Mutating a minibinder against a DUF559 domain-containing protein

The target is a DUF559 domain-containing protein from Actinomycetes.

Target sequence: MDIVTLIARRGGVIRSSEVIEHGHSAYRIARAVSDGRVLRPQRGWLALPGADSDLVGAATHGVLLSCVTQADRIGLWVPKRASEHHVAARHPHTRVVLPRCTVHWAKPLVPREPGRLEDPIENVLALVAVCQPREDALVMWESALNRKLVDALSLEQLPLGTRARALLADCTPFADSGLETIVRDRYSWLGIPVRVQVPLFGRRVDLLFGERLVVQIDGRTHVGAQRDRDNAHDAVLLHHGYEVIRVSYEQVVYRWEEVHALIIGAIARGRHLARAR

Starting binder sequence: SEQIRYFARLLRRYLRRQRRPGRPPPEYPITFEDLLLLAEPLFEESEDDPEVQRELMRFLRRLYRVDRRAYRRFMRRRSVSRRFQRFLREAMR

Predicted complex (target, then binder):
Amino acid sequence: MDIVTLIARRGGVIRSSEVIEHGHSAYRIARAVSDGRVLRPQRGWLALPGADSDLVGAATHGVLLSCVTQADRIGLWVPKRASEHHVAARHPHTRVVLPRCTVHWAKPLVPREPGRLEDPIENVLALVAVCQPREDALVMWESALNRKLVDALSLEQLPLGTRARALLADCTPFADSGLETIVRDRYSWLGIPVRVQVPLFGRRVDLLFGERLVVQIDGRTHVGAQRDRDNAHDAVLLHHGYEVIRVSYEQVVYRWEEVHALIIGAIARGRHLARAR
Amino acid sequence: SEQIRYFARLLRRYLRRQRRPGRPPPEYPITFEDLLLLAEPLFEESEDDPEVQRELMRFLRRLYRVDRRAYRRFMRRRSVSRRFQRFLREAMR
């Protein structure tokens, strides 16, 4: 296996020592670098041209991608994206100066392998718990559990801090996206029943306020046949006397005032109540 | 109507909390602005009912006395209709 293929299989960034362990001499490495086929962003690291800039940056600065940055990279539900990268120093006393990043020096819950640039999920969740707002952290923790990237029993066995332990206790293992949970909790003051994941006419609706006010939250991708099926189900709901508010992920996370105005307006007009007759 | 009675219940809950806030607040407490958001559709749907409008004006007057700063923030919102703003100003006289 040639050097370029080996590095590509490792995601485009690899330790030099790992390349040597796969049977390539220091001479072959030096030649690949001088030929421009491979880059050396930092001593001990090799990268392909065009490799993921996050991984290259982590290798260059001797850090791991972690916290909300790594949560987003691995596909956890991240309600509000960070304005800057979050990284972890490999050891608690390592001097790292990165003024455009948030650097975490906390002791890891699980060991970090020397050749890896992405923090294990357990360490990611621990940092999220203390760094991010409670609501956002809860969503990321529930996302990790629902995707089976980690399980609750395994997390309970770790030396979790107070915030992380409280989050674990509050996780709802049956929530599909976490946004339904956030929306329901935000309206607890109404004194109106708010149910989530309610089966109506052959499909589940995301939220049901009272008797007939349905709120549907579109995922980040809402295309093609899925859109057609959703529109057909909305029409069935309307035919049976339900009120339907359909909002996007972006509205709930970034433009909550729009969602709030729609829901409160519908409630003020009694759209959640059973019809007279 | 059932909608104005519901509004009145929420208003009473809000006013009780304002007078004696010694307990920790609920995680998502009703706000002054939430009450005004609930009131705007009630105002618009009560156009033909002077009794409901008088009751709503009385409730809004009580609300204004509690937090004039929040009232002024609400009046600066672009989403508030001019008809409702005029109604609110009349309530405050």

All structures and binding effects here are model predictions, so experiments could show something different.

What is the predicted impact of I30V on binding strength? It decreases. In the starting design, which is the first baseline, the binder's loop residue Ile30 rests against the target's Trp189. Valine is one carbon shorter and may cover that ring less well, though the mutant has no reliable pose to confirm this.

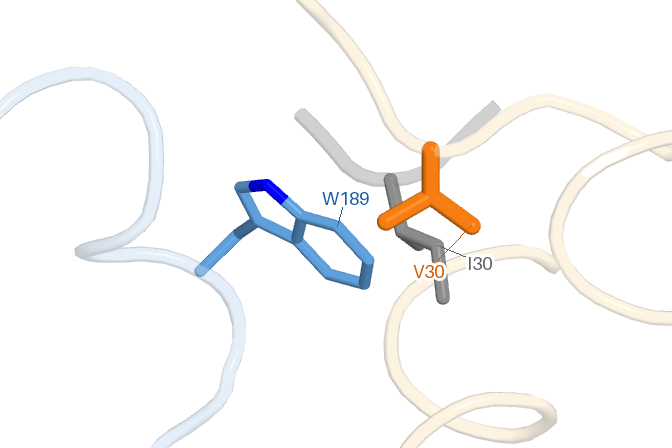
I30V near the target's Trp189, with the old side chain gray, the new one orange and target residues blue. Here and below, any dashes link polar atoms that lie close in one sampled model; some don't hold up in repeat predictions, and the text doesn't count them.

Does L10F do anything to predicted binding? Yes, it weakens it. Leu10, in the binder's first helix, also leans on the target's Trp189. Phenylalanine is just as nonpolar, but its rigid ring may fit the space poorly, and the model cannot settle on a complex.

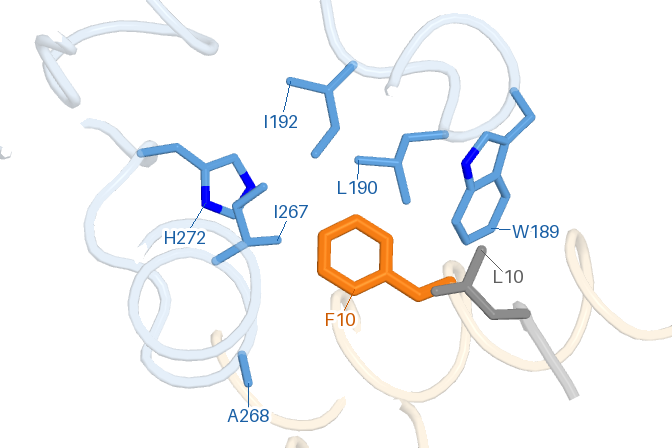
L10F with the target's Trp189, Leu190, Ile192 and Ile267.

Is L10S/E27D/E45D expected to strengthen the binder's hold? No, it gets weaker. Besides the Leu10 contact, the baseline has salt bridges from Glu27 and Glu45 to the target's Arg134 and Arg269, respectively. Serine gives up nonpolar surface and each aspartate shortens an acid's reach. The pose becomes uncertain, and no single mutation can be blamed.

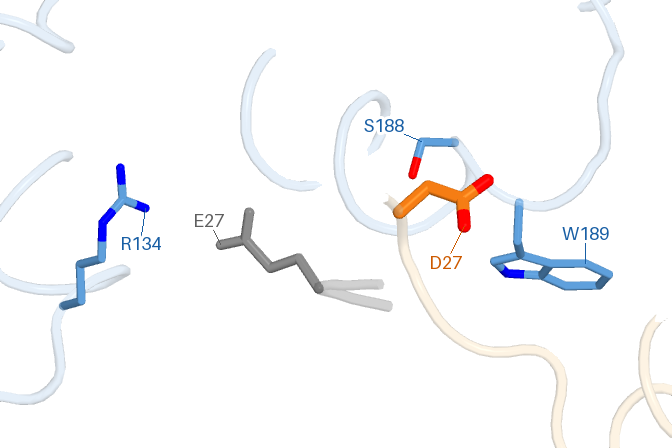
E27D overlaid on the earlier pose, with the target's Arg134, Ser188 and Trp189.

Is the D34L mutant predicted to bind more strongly or more weakly than the baseline? More weakly. Asp34, in the binder's second helix, touches the target's Trp189 and hydrogen-bonds to its His260. Leucine cannot make that bond, which may be why no dependable binding mode emerges.

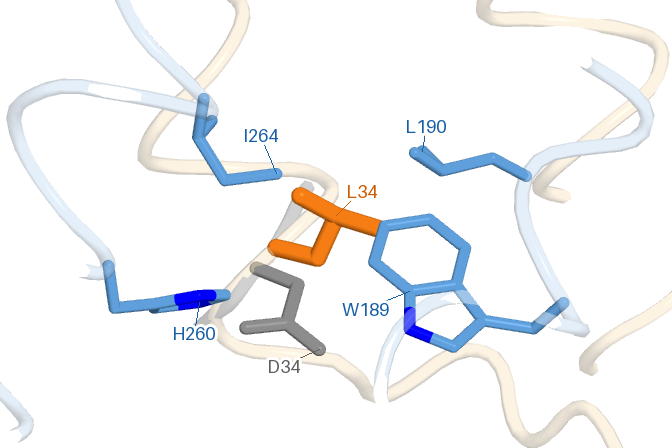
D34L overlaid on the earlier pose, with the target's Trp189 and His260.

What verdict does Y28L earn? Unfavourable; computed binding goes down. The binder's loop residue Tyr28 hydrogen-bonds to the target's Glu135 and lies against Glu135, Asp185 and Arg186. A purely nonpolar leucine seems a poor partner for this charged patch, and the mutant's placement is unresolved.

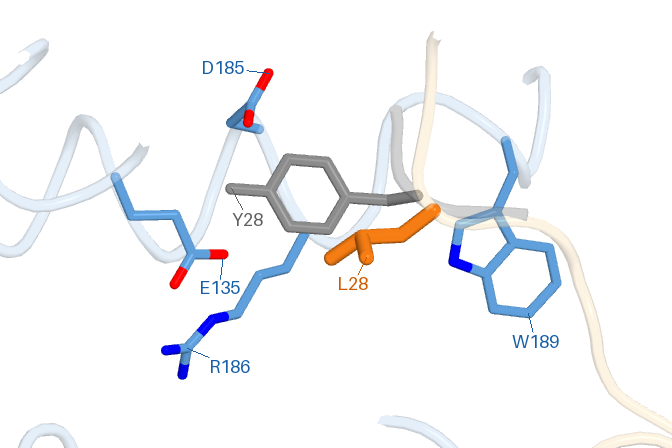
Y28L with the target's Glu135, Asp185, Arg186 and Trp189.

True or false: I30S boosts predicted affinity. False; it falls. Small, polar serine offers little to replace isoleucine's contact with the target's Trp189. That is a plausible cause, although the model gives no trustworthy arrangement to inspect.

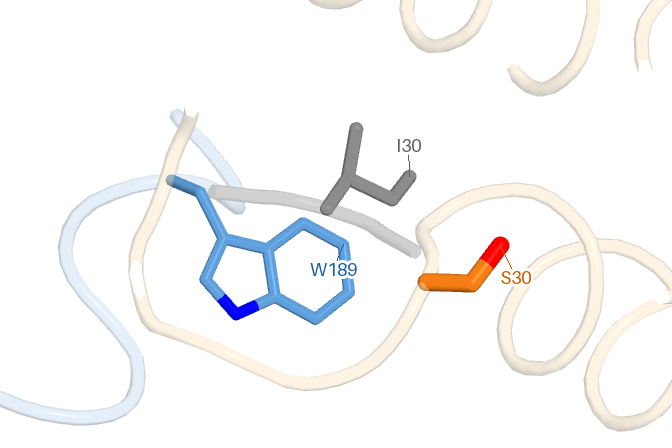
I30S overlaid on the earlier pose, with the target's Trp189.

How does L38V affect modelled binding strength? It decreases. From the binder's second helix, Leu38 meets the target's helical residues Ile264 and Ala268. Valine may fall short of them, and its branching close to the backbone is less suited to a helix. The docking is left in doubt.

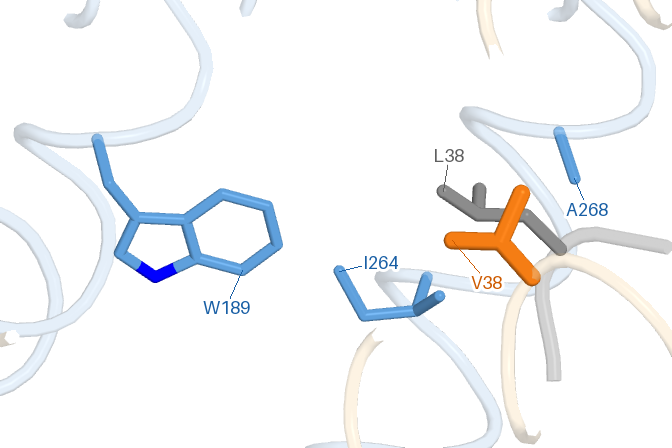
L38V with the target's Trp189, Ile264 and Ala268.

Does L15A make any difference to predicted binding? Yes, it strengthens it. Neither leucine nor alanine at this position in the binder's first helix touches the target consistently, so the contacts do not explain the gain. An effect on the binder's own fold is possible. This mutant becomes the baseline.

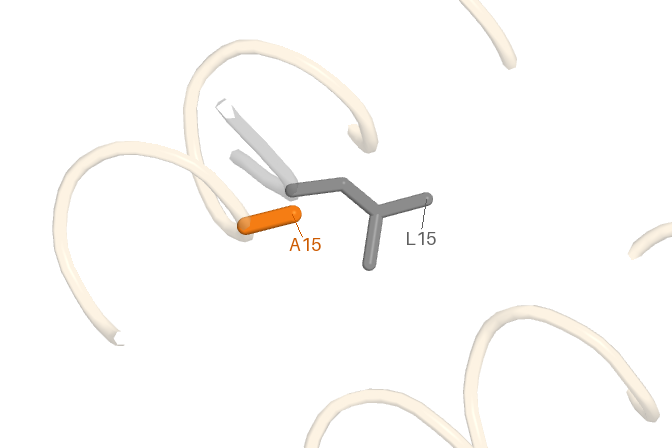
L15A, with the old binder overlaid on the new pose and no target residue near enough to draw.

With Ala15 in place, does Y28L tighten the modelled hold on the target? No, it gets much weaker. In this baseline, Tyr28 simply rests against the target's Arg186, yet leucine again yields no credible pose. Loss of the earlier Glu135 hydrogen bond therefore cannot be the whole explanation.

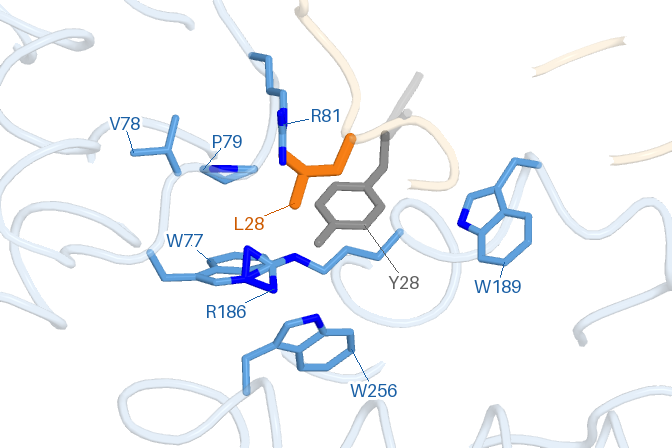
Y28L overlaid on the earlier pose, with target residues including Arg186, Trp189 and Trp256.

Is L10V/R13E/P29K a stronger or weaker predicted binder than the baseline? Much weaker. The binder's Leu10 and Arg13 both touch the target's Trp189, and Arg13 hydrogen-bonds to its backbone, while Pro29 has no lasting target contact. The mutations shorten a nonpolar side chain, remove a hydrogen-bond donor and may loosen the loop. The complex is poorly defined, and their effects cannot be separated.

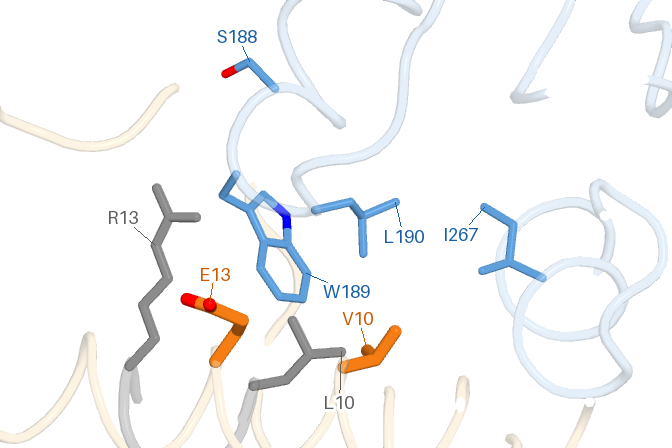
L10V and R13E with the target's Ser188, Trp189, Leu190 and Ile267.

What is the verdict on Y28N? Highly favourable; computed binding rises sharply. Asn28 keeps tyrosine's contact with the target's Arg186 and adds hydrogen bonds to Asp185, including its backbone. Asparagine is close to leucine in size, so its polar amide is the likely advantage. Elsewhere, the binder's Glu45 gains a salt bridge to the target's Arg271. The baseline is now L15A/Y28N.

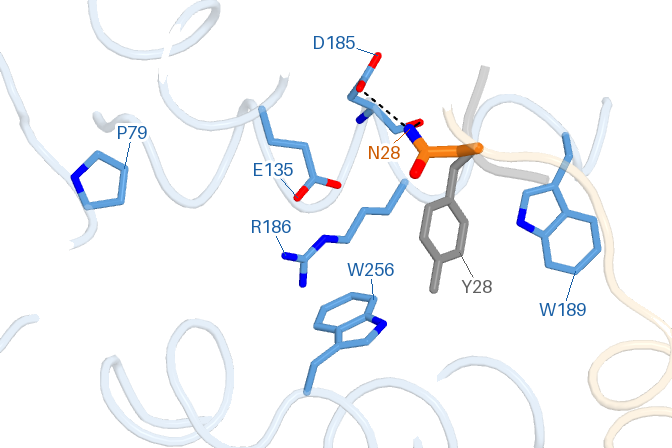
Y28N with target residues including Glu135, Asp185 and Arg186.

True or false: Y6L raises expected affinity. False; it drops. Tyr6, in the binder's first helix, hydrogen-bonds to the target's Leu190 backbone and lies against Ile192. Leucine lacks the hydroxyl and only grazes Leu190, Ile192 and Ile267. The binder's Glu2 and Gln3 pick up contacts with the target's Leu273 and Gly270, but the Gln3 bond to Ile267, the Phe7 contact with Ala268 and the Glu45 bridge to Arg271 disappear. Tyrosine may help position the whole helix.

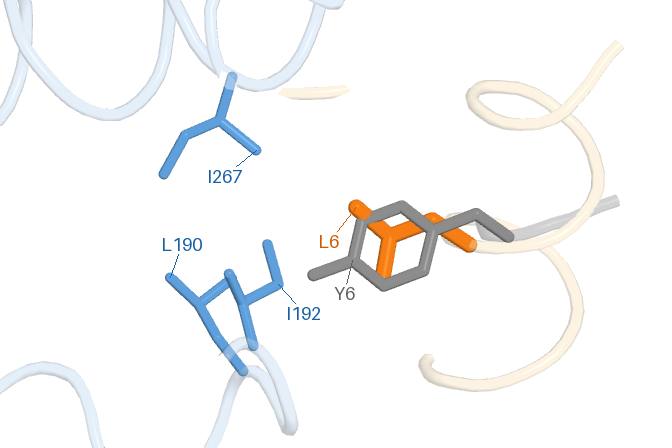
Y6L with the target's Leu190, Ile192 and Ile267.

What impact does Q3I have on predicted binding strength? It decreases greatly. Gln3, near the start of the binder's first helix, hydrogen-bonds to the backbone of the target's Ile267 and Ala268. Isoleucine cannot do so and touches Gly270 instead, while the binder's Asn28 loses contact with the target's Arg186. The amide appears to be an important anchor.

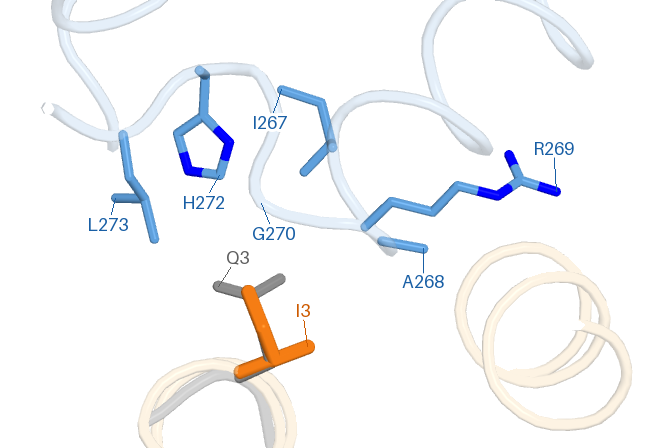
Q3I with target residues including Ile267, Ala268 and Gly270.

Does E27D on its own change modelled binding at all? Not really, it is about neutral. The binder's Glu27 now lies against the target's Arg134, and aspartate keeps that contact while adding a salt bridge. An extra charge pair need not pay off, perhaps because water competes for both partners. The baseline keeps Glu27.

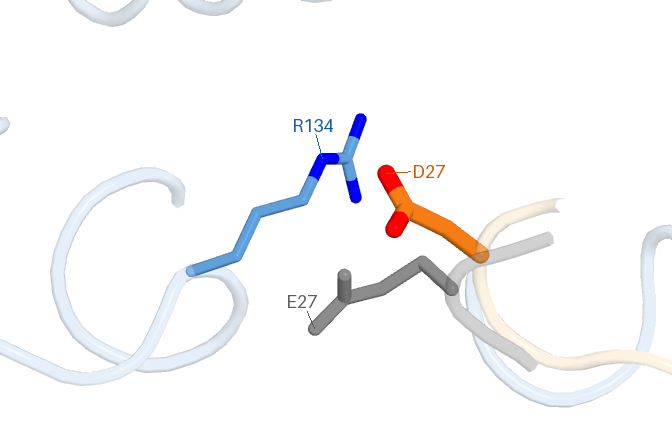
E27D with the target's Arg134.

Does I30V/L38M/P41A strengthen the predicted hold? Yes, it does. Val30 still touches the target's Trp189. Met38 retains leucine's contacts with Ile264 and Ala268 and also reaches Trp189. In the binder's second helix, Ala41 keeps proline's contacts with the target's Gly265 and Arg269 but loses Ala268.

Methionine's flexible reach may compensate for the smaller valine, and removing proline may steady the helix. None of the three can be credited individually, and I30V alone was unfavourable in the starting design. All three join the baseline.

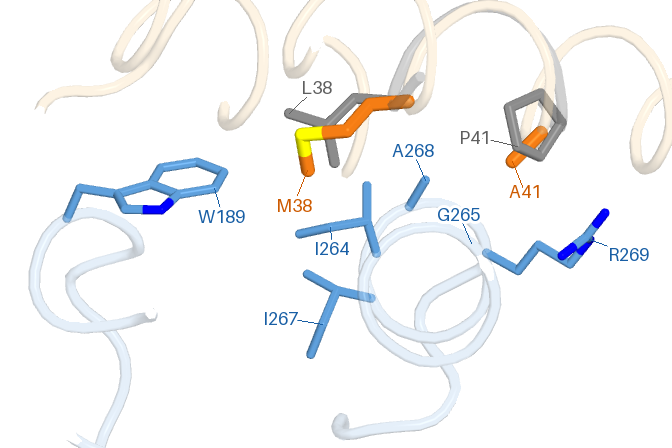
L38M and P41A with the target's Trp189, Ile264, Gly265, Ala268 and Arg269.

Is E2F/E27Y/V30Q expected to bind more strongly or more weakly than the baseline? Far more weakly. Beforehand, the binder's Glu2 brushes the target's Leu273, Glu27 meets Arg134 and Val30 meets Trp189. The mutant cannot be placed with confidence. A polar glutamine beside Trp189 is one suspect, in line with I30S, but replacing the acids with aromatic rings could also contribute.

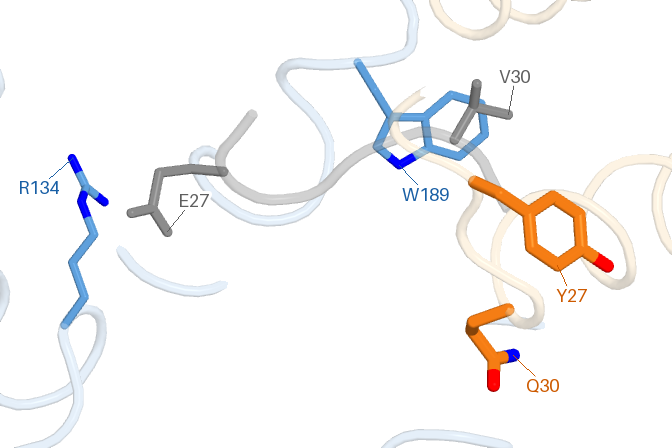
V30Q and E27Y overlaid on the earlier pose, with the target's Arg134 and Trp189.

What verdict fits A41N? Neutral; computed binding is roughly flat. Asn41 preserves alanine's contacts with the target's Gly265 and Arg269 and adds a hydrogen bond to Arg269. Asparagine's lower preference for helices may offset that bond. The baseline keeps Ala41.

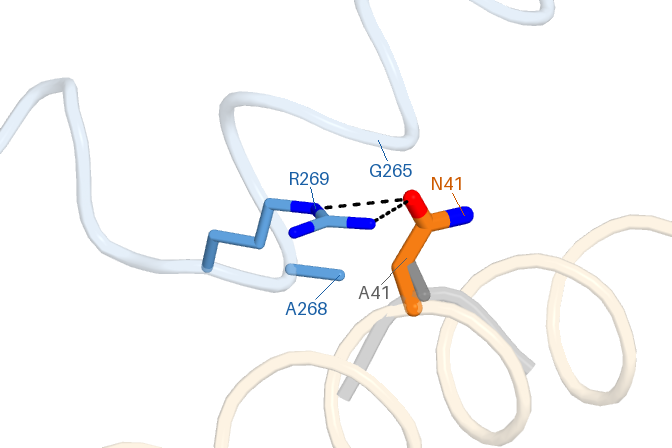
A41N with the target's Gly265, Ala268 and Arg269.

The best design overall is L15A/Y28N/I30V/L38M/P41A. It has a confidently modelled interface and is predicted to bind far better than the start.

Final binder sequence: SEQIRYFARLLRRYARRQRRPGRPPPENPVTFEDLLLMAEALFEESEDDPEVQRELMRFLRRLYRVDRRAYRRFMRRRSVSRRFQRFLREAMR

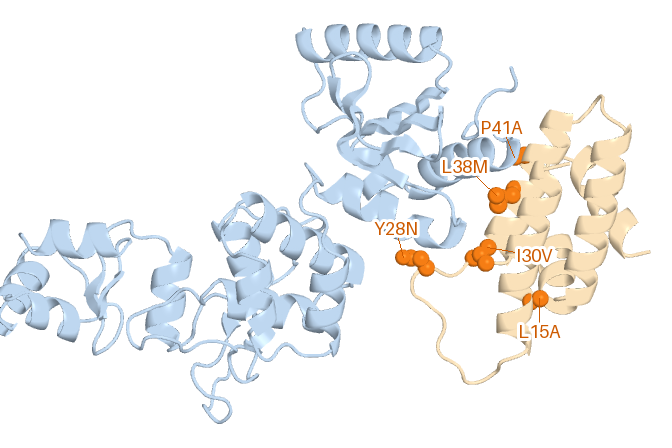
The final complex, with the target pale blue, the binder pale orange and side chains that differ from the start as orange spheres.

The predictions favour a binder that surrounds the target's Trp189 with well-fitted aliphatic side chains: Leu10, Met38 and isoleucine or valine at position 30, with valine succeeding only alongside Met38 and Ala41. Position 38 also covers the target's Ile264 and Ala268, where methionine or leucine appears preferable to valine.

Around this patch, the models favour specific hydrogen bonds, many to the target's backbone. The binder's Gln3 bonds to Ile267 and Ala268, Tyr6 to Leu190, Asn28 to Asp185 and Asp34 to His260. Arg13 bonds to Trp189, though its role is never tested alone. The same caveat applies to the binder's Glu45, which pairs with the target's Arg269 and Arg271, while the untested Glu44 also pairs with Arg269. Position 27 accepts either acid, position 41 accepts alanine or asparagine, and Ala15 is favoured without a steady target contact.

The predictions argue against aliphatic replacements at binder positions 3, 6, 28 and 34, phenylalanine at 10 and polar residues at 30. They also show that an added salt bridge or hydrogen bond does not guarantee stronger modelled binding.